# Fitting a nanobody to an AhpD-family protein

How can a binder cover a greasy patch that is interspersed with charges? Burying hydrocarbon is generally favorable, but burying a charged group or an exposed backbone without a partner carries a cost. Our site poses this problem with leucine, methionine, lysine and arginine side chains spread across helices and loops.

The target is an alkylhydroperoxidase-like protein of the AhpD family, from the Bacteroidota/Chlorobiota group, and the binder is a 126-residue nanobody. Every structure and every effect on binding here is computed, and none is measured.

Target sequence: MVTINSFPNEAGLNKKNKSYLEYFNKRLGRTPNLLVTMMHSDQALSTYYTFHSRKTSLSKREIEAITLTVSQHNGAMYCLSAHTMIAKLNGFSDENILELRRASASFDSKLEALVKLAVYLARHTNSIDNSLLDNFFAAGYTKEHLIDMLQVIGDTVITNITGRVFQIPIDYPPAKELW

Starting nanobody: QVQLVESGGGLVQAGGSLRLSCAVSGRTSGILAVGWFRQAPGKEREFVATIIWYFNGILYADSVKGRFTISRDTAKNMVFLQMNSLKIEDTALYYCAVRQNLDPSSFQDPKDYSYWGQGTQVTVSS

Co-folded model of the target and the binder:
């Protein structure tokens, strides 16, 4: 079995990646482990961070709801741990977060429609459920929101798979395990 | 809704060590960061160190790097400031403070901290 090092050798980082390391260390006091892992590539972090920082029609709460739902589906404990804390900062209770991880939101019917569609799309890459789409639009979402939700799902899958493949050590409070 | 109680201040000789504690209680679920600030007589309150709660990022003022260590006990909601190699210039009233603000400003600005303790006096003698 080949063991993959989670982090690149710091001496071998190019100028762009070193600038990102300085940037996050200055703002946050350290660089999140996931972002350091992306520095194995000369270009991946800069491209990903630009994409991740995109303007969107979705609120921060909607982004976190999708991210928690998709991350639970993919069993991504690194991303679940990071986004549990970010979700709390955006007003979700612990109980809300556990619901979202189960692709449910009894406390918010609009978010319910959002996460039901998000988990379906994360599971079923070759099919469409028209009733879930109808519910999404009936909740007041638009085609613009749908495109933006697909970008959040894609963003989430990038980080979920990166965390799994590189076995990235969790540098956030660990999320509760769910079965 | 958040309460902070500092302890561990006192009189210490230059070159000595002291450990400050900050007990954080109340509604702690939305804490973004816990920081230490200090104020010497006749001076403005200045940043010493902060720990970013959700991520364990740590920032120090340049004047204390290598001498002070901030840490936390998550189970007890305690934050500590281990102060080594103390100098006369470290004499001040030391405050802990909580930031719950999501704005993208610096973690070093006291204006961005919502709740403050009463302070604990540290006096360094020659």
């Amino acid at each position: 079995m080949v063991t993959i090092n989670s982090f690149p050798n710091e001496a071998g980082l190019n100028k762009k990646n070193k600038s990102y390391l300085e940037y996050f260390n200055k703002r946050l006091g350290r660089t999140p482990n996931l972002l350091v892992t992306m520095m194995h590539s000369d270009q991946a972090l800069s491209t990903y961070y630009t994409f991740h920082s995109r303007k969107t029609s979705l609120s921060k709460r909607e982004i976190e709801a999708i991210t928690l739902t998709v991350s639970q589906h993919n069993g991504a404990m690194y991303c679940l741990s990071a986004h549990t804390m970010i979700a709390k900062l955006n007003g979700f209770s612990d109980e809300n977060i556990l619901e979202l991880r189960r692709a449910s939101a009894s406390f918010d019917s609009k978010l319910e429609a959002l996460v039901k569609l998000a988990v379906y799309l994360a599971r079923h890459t070759n099919s469409i459920d028209n009733s879930l789409l109808d519910n999404f639009f009936a909740a007041g979402y638009t085609k613009e929101h749908l495109i933006d939700m697909l970008q959040v799902i894609g963003d989430t899958v990038i980080t979920n798979i990166t965390g799994r493949v590189f076995q990235i050590p969790i540098d956030y409070p660990p999320a509760k395990e769910l079965w | 809704q958040v309460q902070l109680v500092e302890s561990g201040g006192g009189l210490v000789q230059a070159g000595g060590s002291l450990r400050l504690s900050c007990a954080v209680s109340g509604r702690t679920s939305g804490i973004l960061a816990v920081g230490w600030f200090r104020q010497a007589p006749g001076k403005e309150r200045e940043f010493v160190a902060t720990i970013i709660w959700y991520f364990n990022g740590i920032l120090y003022a340049d004047s204390v790097k290598g001498r002070f260590t901030i840490s936390r006990d998550t189970a007890k909601n305690m934050v500590f400031l281990q102060m080594n190699s103390l100098k006369i210039e470290d004499t001040a009233l030391y405050y802990c403070a909580v930031r719950q603000n999501l704005d993208p400003s610096s973690f070093q600005d006291p204006k961005d901290y919502s709740y403050w303790g009463q302070g604990t006096q540290v006096t360094v003698s020659s």

Numbering runs sequentially along each chain, with no antibody scheme. At the start, the binder's L32 in CDR1 and L102 in CDR3 rest on target L89. In CDR2, I52, F55 and L59 gather around target L28, while Y54 lies against target M85, L89 and Y172. All edits are to the binder, and each mutant is compared with the incumbent, the best design so far.

## 1. Y54L, L102R, P104L

Do Y54L, L102R and P104L reduce the binder's predicted affinity?

Prediction: Yes, they reduce it.

The mutant cannot be placed reliably on the target. Binder Y54 and L102 both met target L89, and P104 grazed target R27. Removing a ring and bringing a charge to a hydrophobic contact could each be costly, but their effects cannot be separated. The starting design stays.

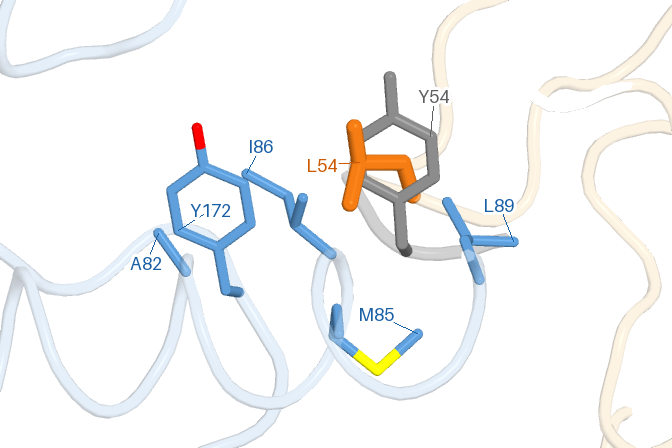
Y54L beside target M85, I86, L89 and Y172, with the old side chain gray, the new one orange and target residues blue. Throughout, dashed lines are the polar contacts of just the one model drawn; the discussion ignores those that don't recur across predictions.

## 2. S29V, I52F, L102F

Do S29V, I52F and L102F loosen the modelled hold on the target?

Prediction: Yes, the hold is reduced.

Again the binding position is uncertain. Binder S29, in CDR1, only brushed target K88, whereas I52 and L102 sat against target L28 and L89. Phenylalanine keeps those positions hydrophobic, but its rigid ring may not fit. None of these edits is kept.

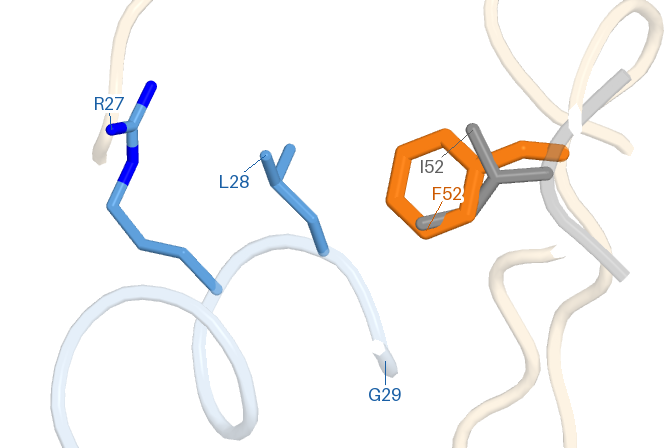
I52F near target R27, L28 and G29.

## 3. N56Q, F107L

How does a mutant with N56Q and F107L compare with the incumbent?

Prediction: It probably outperforms it.

In CDR3, binder F107 only skimmed target R27 and L28. Leucine settles against both, and its backbone hydrogen-bonds to that of target K26, suggesting that a smaller side chain lets the loop approach. Binder Q56 stays peripheral, near target R30 and D171, and L59 leaves target G29. Both edits carry forward.

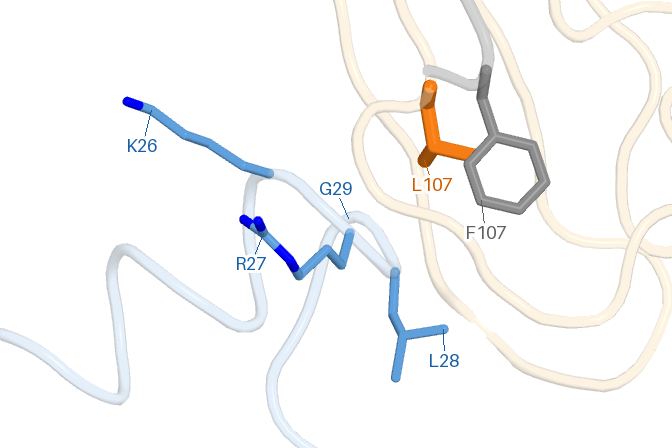
F107L alongside target K26, R27, L28 and G29.

## 4. L32Y, S105D

If we introduce L32Y and S105D, should we expect improvement?

Prediction: No, expect a steep decline.

Binder L32 lay against target L89, and the backbone of S105 hydrogen-bonded to target R27. With a bulkier ring in CDR1 and a new charge in CDR3, no dependable arrangement emerges, so we cannot tell which is responsible. The incumbent stands.

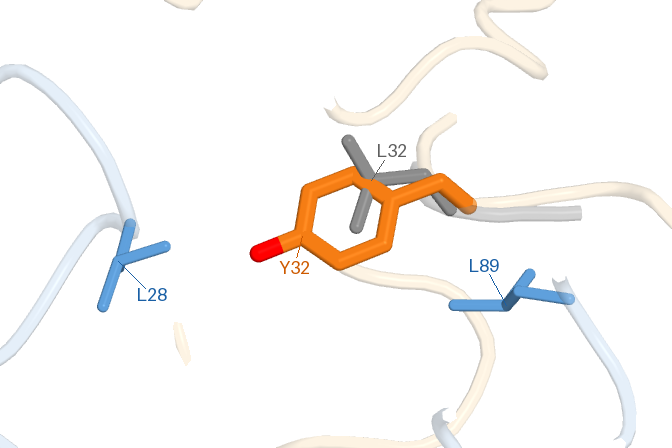
L32Y near target L28 and L89.

## 5. G30S, I31T, L32Y

With G30S, I31T and L32Y, is binding expected to be tighter or looser?

Prediction: Much looser.

These CDR1 positions all faced target L89, though only binder L32 made substantial contact. The mutant has no trustworthy placement. Sharing L32Y with the previous mutant makes tyrosine a suspect in this background, although it is not tested alone. The edits are dropped.

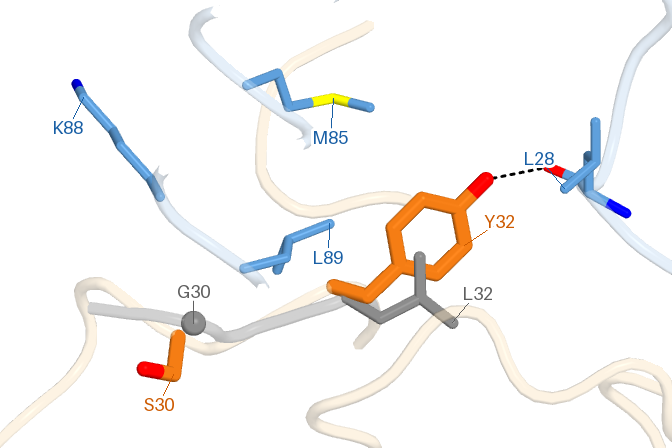
L32Y and G30S near target L28, M85, K88 and L89.

## 6. F55Y

True or false: F55Y strengthens predicted binding.

Prediction: True, binding improves.

Binder F55 lay among target L28, R30, P32, D171 and Y172. Tyrosine stays against target R30 and Y172, reaches M85 and hydrogen-bonds to the backbone of L28. Elsewhere, the backbone of binder P104 bonds to target R27, while binder L32 eases off target L89. This lone edit earns the credit, plausibly because its hydroxyl satisfies an exposed backbone group. It joins the incumbent.

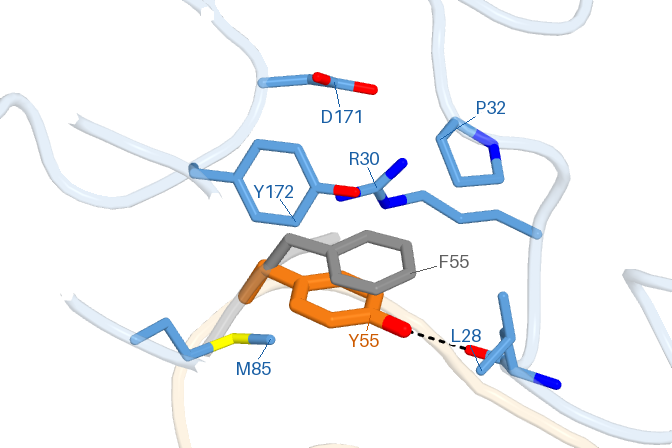
F55Y among target L28, R30, M85 and Y172.

## 7. G30S, I31T, Y55F

Do G30S, I31T and Y55F lower the computed affinity?

Prediction: Yes, they lower it.

Binder positions 30 and 31 remain in glancing contact with target L89. Removing the hydroxyl at 55 forfeits the bond to target L28, and binder Y54 loses its contact with target K88 and L89. The reversal at 55 is the likeliest cause, given mutant 6. We keep the incumbent.

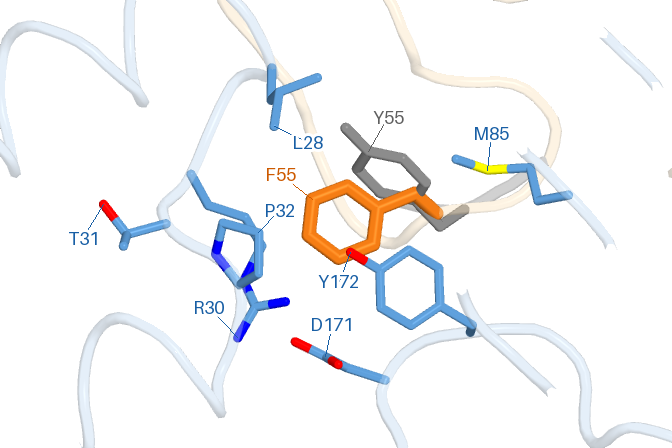
Y55F among target L28, R30, P32 and Y172.

## 8. G30S, L32Y, P104A

Do G30S, L32Y and P104A weaken the modelled grip?

Prediction: No, the grip becomes firmer.

Binder L32 had only a faint contact with target L89, and tyrosine now leans on it. Binder S30 remains marginal, and A104 preserves the backbone bond to target R27. Why does Y32 fit now? Perhaps Y55 has shifted the interface, or removing proline relaxes CDR3; the contacts do not decide. All three edits are adopted.

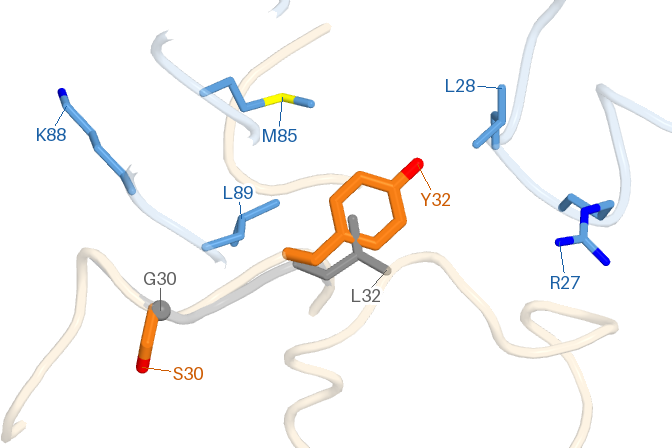
L32Y and G30S near target L28, M85, K88 and L89.

## 9. Y54H, Y55F, D103E

How do Y54H, Y55F and D103E fare against the incumbent?

Prediction: They probably fall far short.

Histidine at binder 54 keeps target M85 and P173 but lets go of K88 and L89, perhaps because it is smaller and more polar. Binder 55 loses its bond to the backbone of target L28, although binder Y32 forms one instead. Binder E103 preserves the salt bridge to target K60, while L107 slips off target K26. Nothing carries forward.

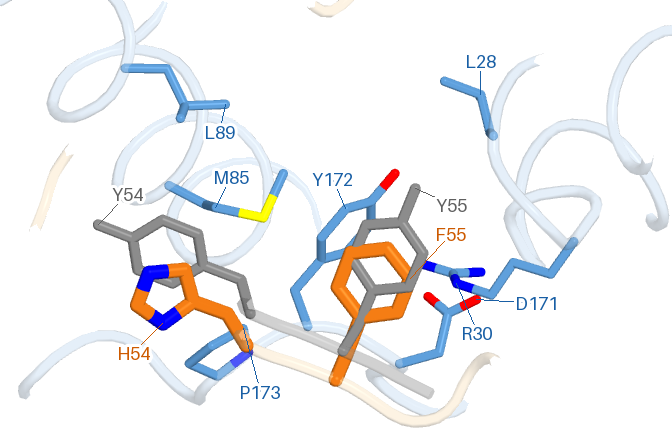
Y55F and Y54H beside target L28, R30, M85, L89 and P173.

## 10. I31T, Y55F, K111D

Should we expect a gain from I31T, Y55F and K111D?

Prediction: No, expect a large decline.

Binder 31 still only grazes target L89, and 111, in CDR3, has no stable contact with either charge. The bond from binder 55 to target L28 disappears with no replacement. Binder Y54 also releases target K88 and L89, and L102 releases target I86, suggesting a wider loosening. The incumbent remains.

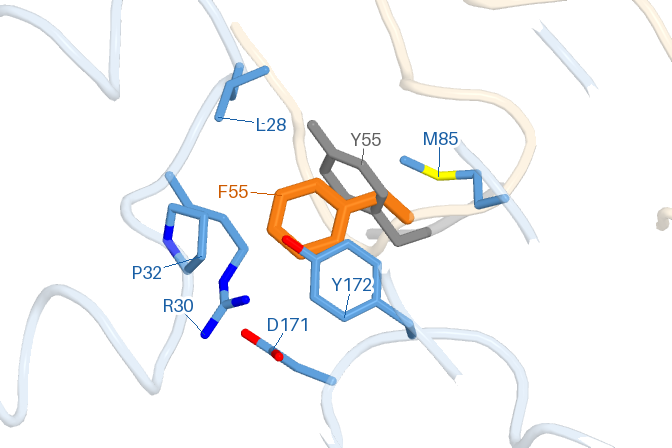
Y55F beside target L28, R30, P32 and D171.

## 11. Y55F, G57K, S105D

Do Y55F, G57K and S105D make predicted binding tighter or looser?

Prediction: Tighter.

Binder F55 keeps target R30, M85 and Y172, while binder Y32 takes over the bond to target L28's backbone. Where glycine hardly reached, binder K57 hydrogen-bonds to the backbone of target G29, which I52 now also contacts. Binder D105 hovers near the basic target residues K26 and R27, though L107 loses its packing against K26.

The Y32 handover also occurs in mutant 9, so it cannot guarantee a gain; keeping Y54 and adding K57 or D105 may make the difference. This mutant becomes the incumbent.

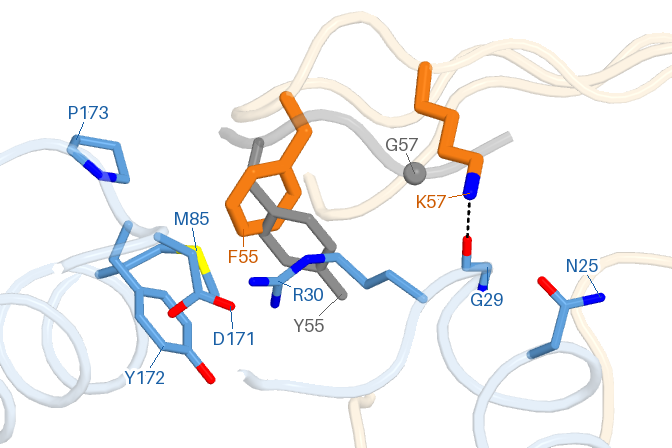
Y55F and G57K near target G29, R30, M85 and Y172.

## 12. T28I, I31T, K111D

True or false: T28I, I31T and K111D strengthen computed binding.

Prediction: False; binding is essentially unchanged.

Binder 28 and 111 stay clear of the target, and 31 remains at the edge of target L89. Binder S29 and S30 draw closer to target K88 and L89, respectively, without evident benefit. These peripheral edits seem tolerated but are not kept.

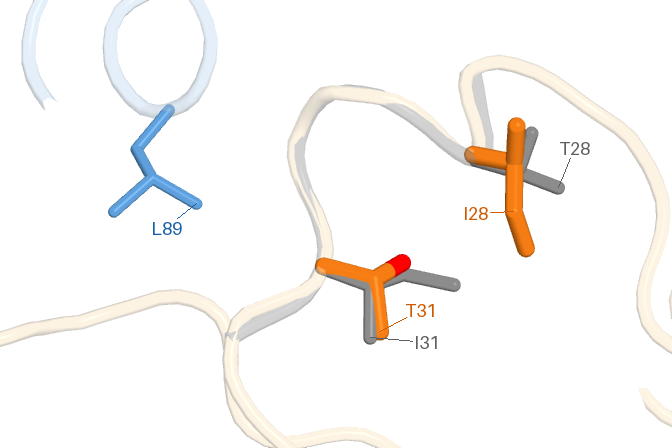
I31T and T28I, with target L89.

## 13. R27P, Y32F, D105T

Do R27P, Y32F and D105T reduce the expected affinity?

Prediction: Yes, sharply.

Binder F32 still meets target L28 and L89, but loses M85 and the backbone bond to L28. With phenylalanine also at 55, neither ring can supply that bond. Proline at binder 27 gives up light contacts with target K88 and G91, T105 stays peripheral, and I52 leaves target G29. The missing hydroxyl is a plausible cause, though unproven. The incumbent stays.

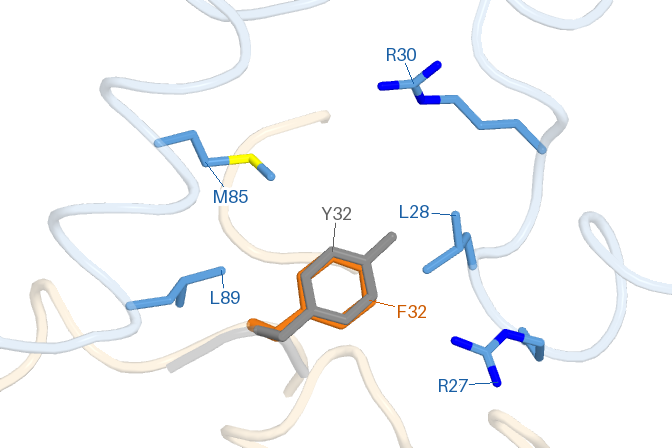
Y32F beside target L28, M85 and L89.

## 14. W53L, Q56N, K111D

Do W53L, Q56N and K111D slacken the modelled hold?

Prediction: No, the hold becomes firmer.

None of these positions steadily touches the target, before or after. Yet binder R27 gains a hydrogen bond to the backbone of target G91, and binder S30 settles on target L89. An indirect adjustment of the loops is possible, but the contacts do not explain how. All three edits carry forward.

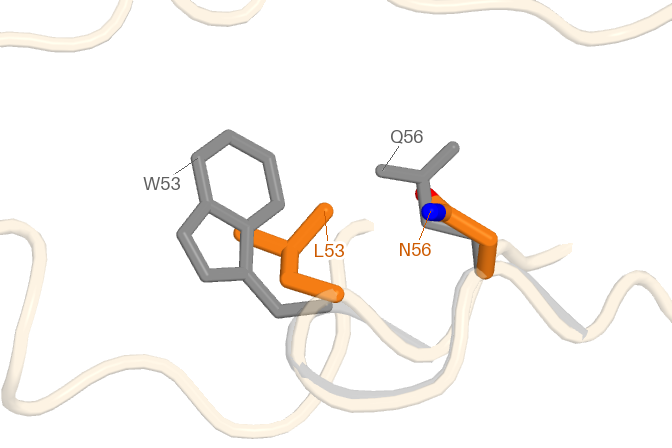
W53L and Q56N, with no target residue close enough to be drawn.

## 15. S29Y, R99F, S106L

How does a mutant with S29Y, R99F and S106L measure up?

Prediction: It probably underperforms the incumbent by a wide margin.

Binder Y29 adds contact with target K88 and G91, and L106 rests on target K26 as serine did. However, phenylalanine cannot make the bond from binder R99 to the backbone of target R27. Binder N101 also loses target K60, L102 loses I86, and S30 loses L89. The added hydrophobic bulk apparently does not compensate, and the edits are discarded.

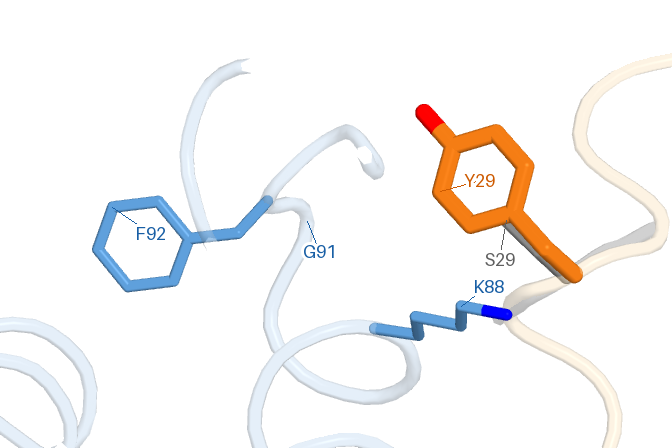
S29Y beside target K88, G91 and F92.

## 16. R27K, R99S, L107F

If we introduce R27K, R99S and L107F, should the binder improve?

Prediction: No, expect a severe decline.

Lysine keeps the charge at binder 27 but not the bonds to the backbone of target G91 and F92, which may need arginine's broader set of donors. Binder S99 no longer reaches target R27, and F107 loses the backbone bond to target K26. The nanobody shifts, bonding S30 to target L89 and N90 but pulling Y32 off target L28. We keep the incumbent.

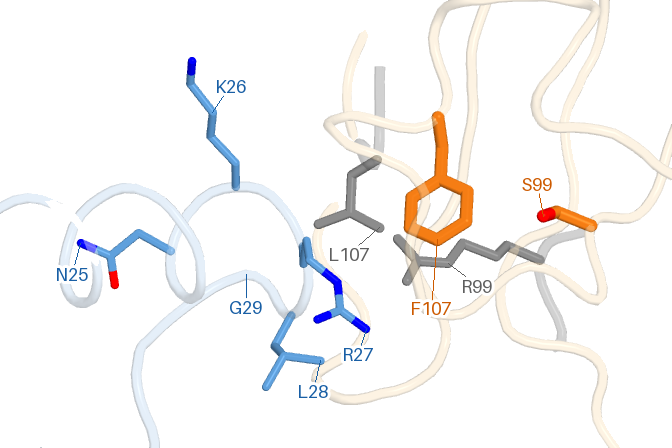
L107F and R99S near target K26, R27 and L28.

## 17. Y54K, F55D, S106Q

Do Y54K, F55D and S106Q tighten or loosen predicted binding?

Prediction: They loosen it greatly.

Binder Y54 and F55 together covered target M85, L89, R30 and Y172, while S106 rested on target K26. The mutant finds no convincing position. Replacing both rings with charges probably spoils the hydrophobic fit, even with target R30 available to an aspartate. The incumbent is unchanged.

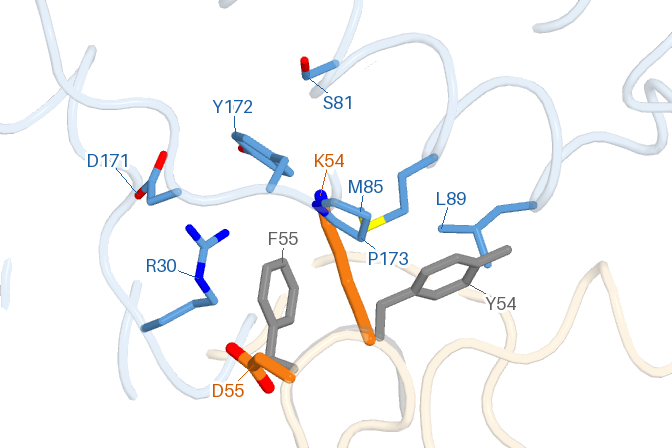
F55D and Y54K, laid onto the earlier design's pose, near target R30, M85, L89 and Y172.

## What this target wants

The best design is mutant 14, predicted to bind far better than the start, with a confidently modelled interface. It carries G30S, L32Y, W53L, G57K, P104A, S105D, F107L and K111D.

Final nanobody: QVQLVESGGGLVQAGGSLRLSCAVSGRTSSIYAVGWFRQAPGKEREFVATIILYFNKILYADSVKGRFTISRDTAKNMVFLQMNSLKIEDTALYYCAVRQNLDADSLQDPDDYSYWGQGTQVTVSS

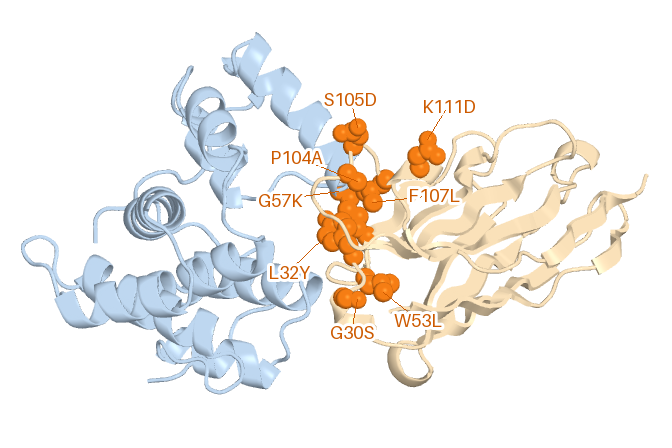
The whole final complex, with the target pale blue, the binder pale orange and side chains that differ from the start as orange spheres.

The predictions favor hydrophobic cover for target L28, M85, I86, L89 and Y172, supplied by aromatic rings at binder 32, 54 and 55 and leucines at 102 and 107. They also favor a hydroxyl that can reach the backbone of target L28, from tyrosine at binder 55 or, in the final design, at 32.

Around this patch, the preferred design pairs the target's exposed backbone with polar partners: binder R27 with target G91 and F92, binder K57 with target G29, binder R99 with target R27, and the backbone of binder L107 with target K26. Binder N101 and D103 engage target K60.

The predictions discourage charges at binder 54, 55 and 102, smaller side chains at 54, phenylalanine at 107, and replacing either arginine at 27 or 99. Most of these lessons rest on combined edits, and positions 32 and 55 show that the same edit can fare differently as its neighbors change.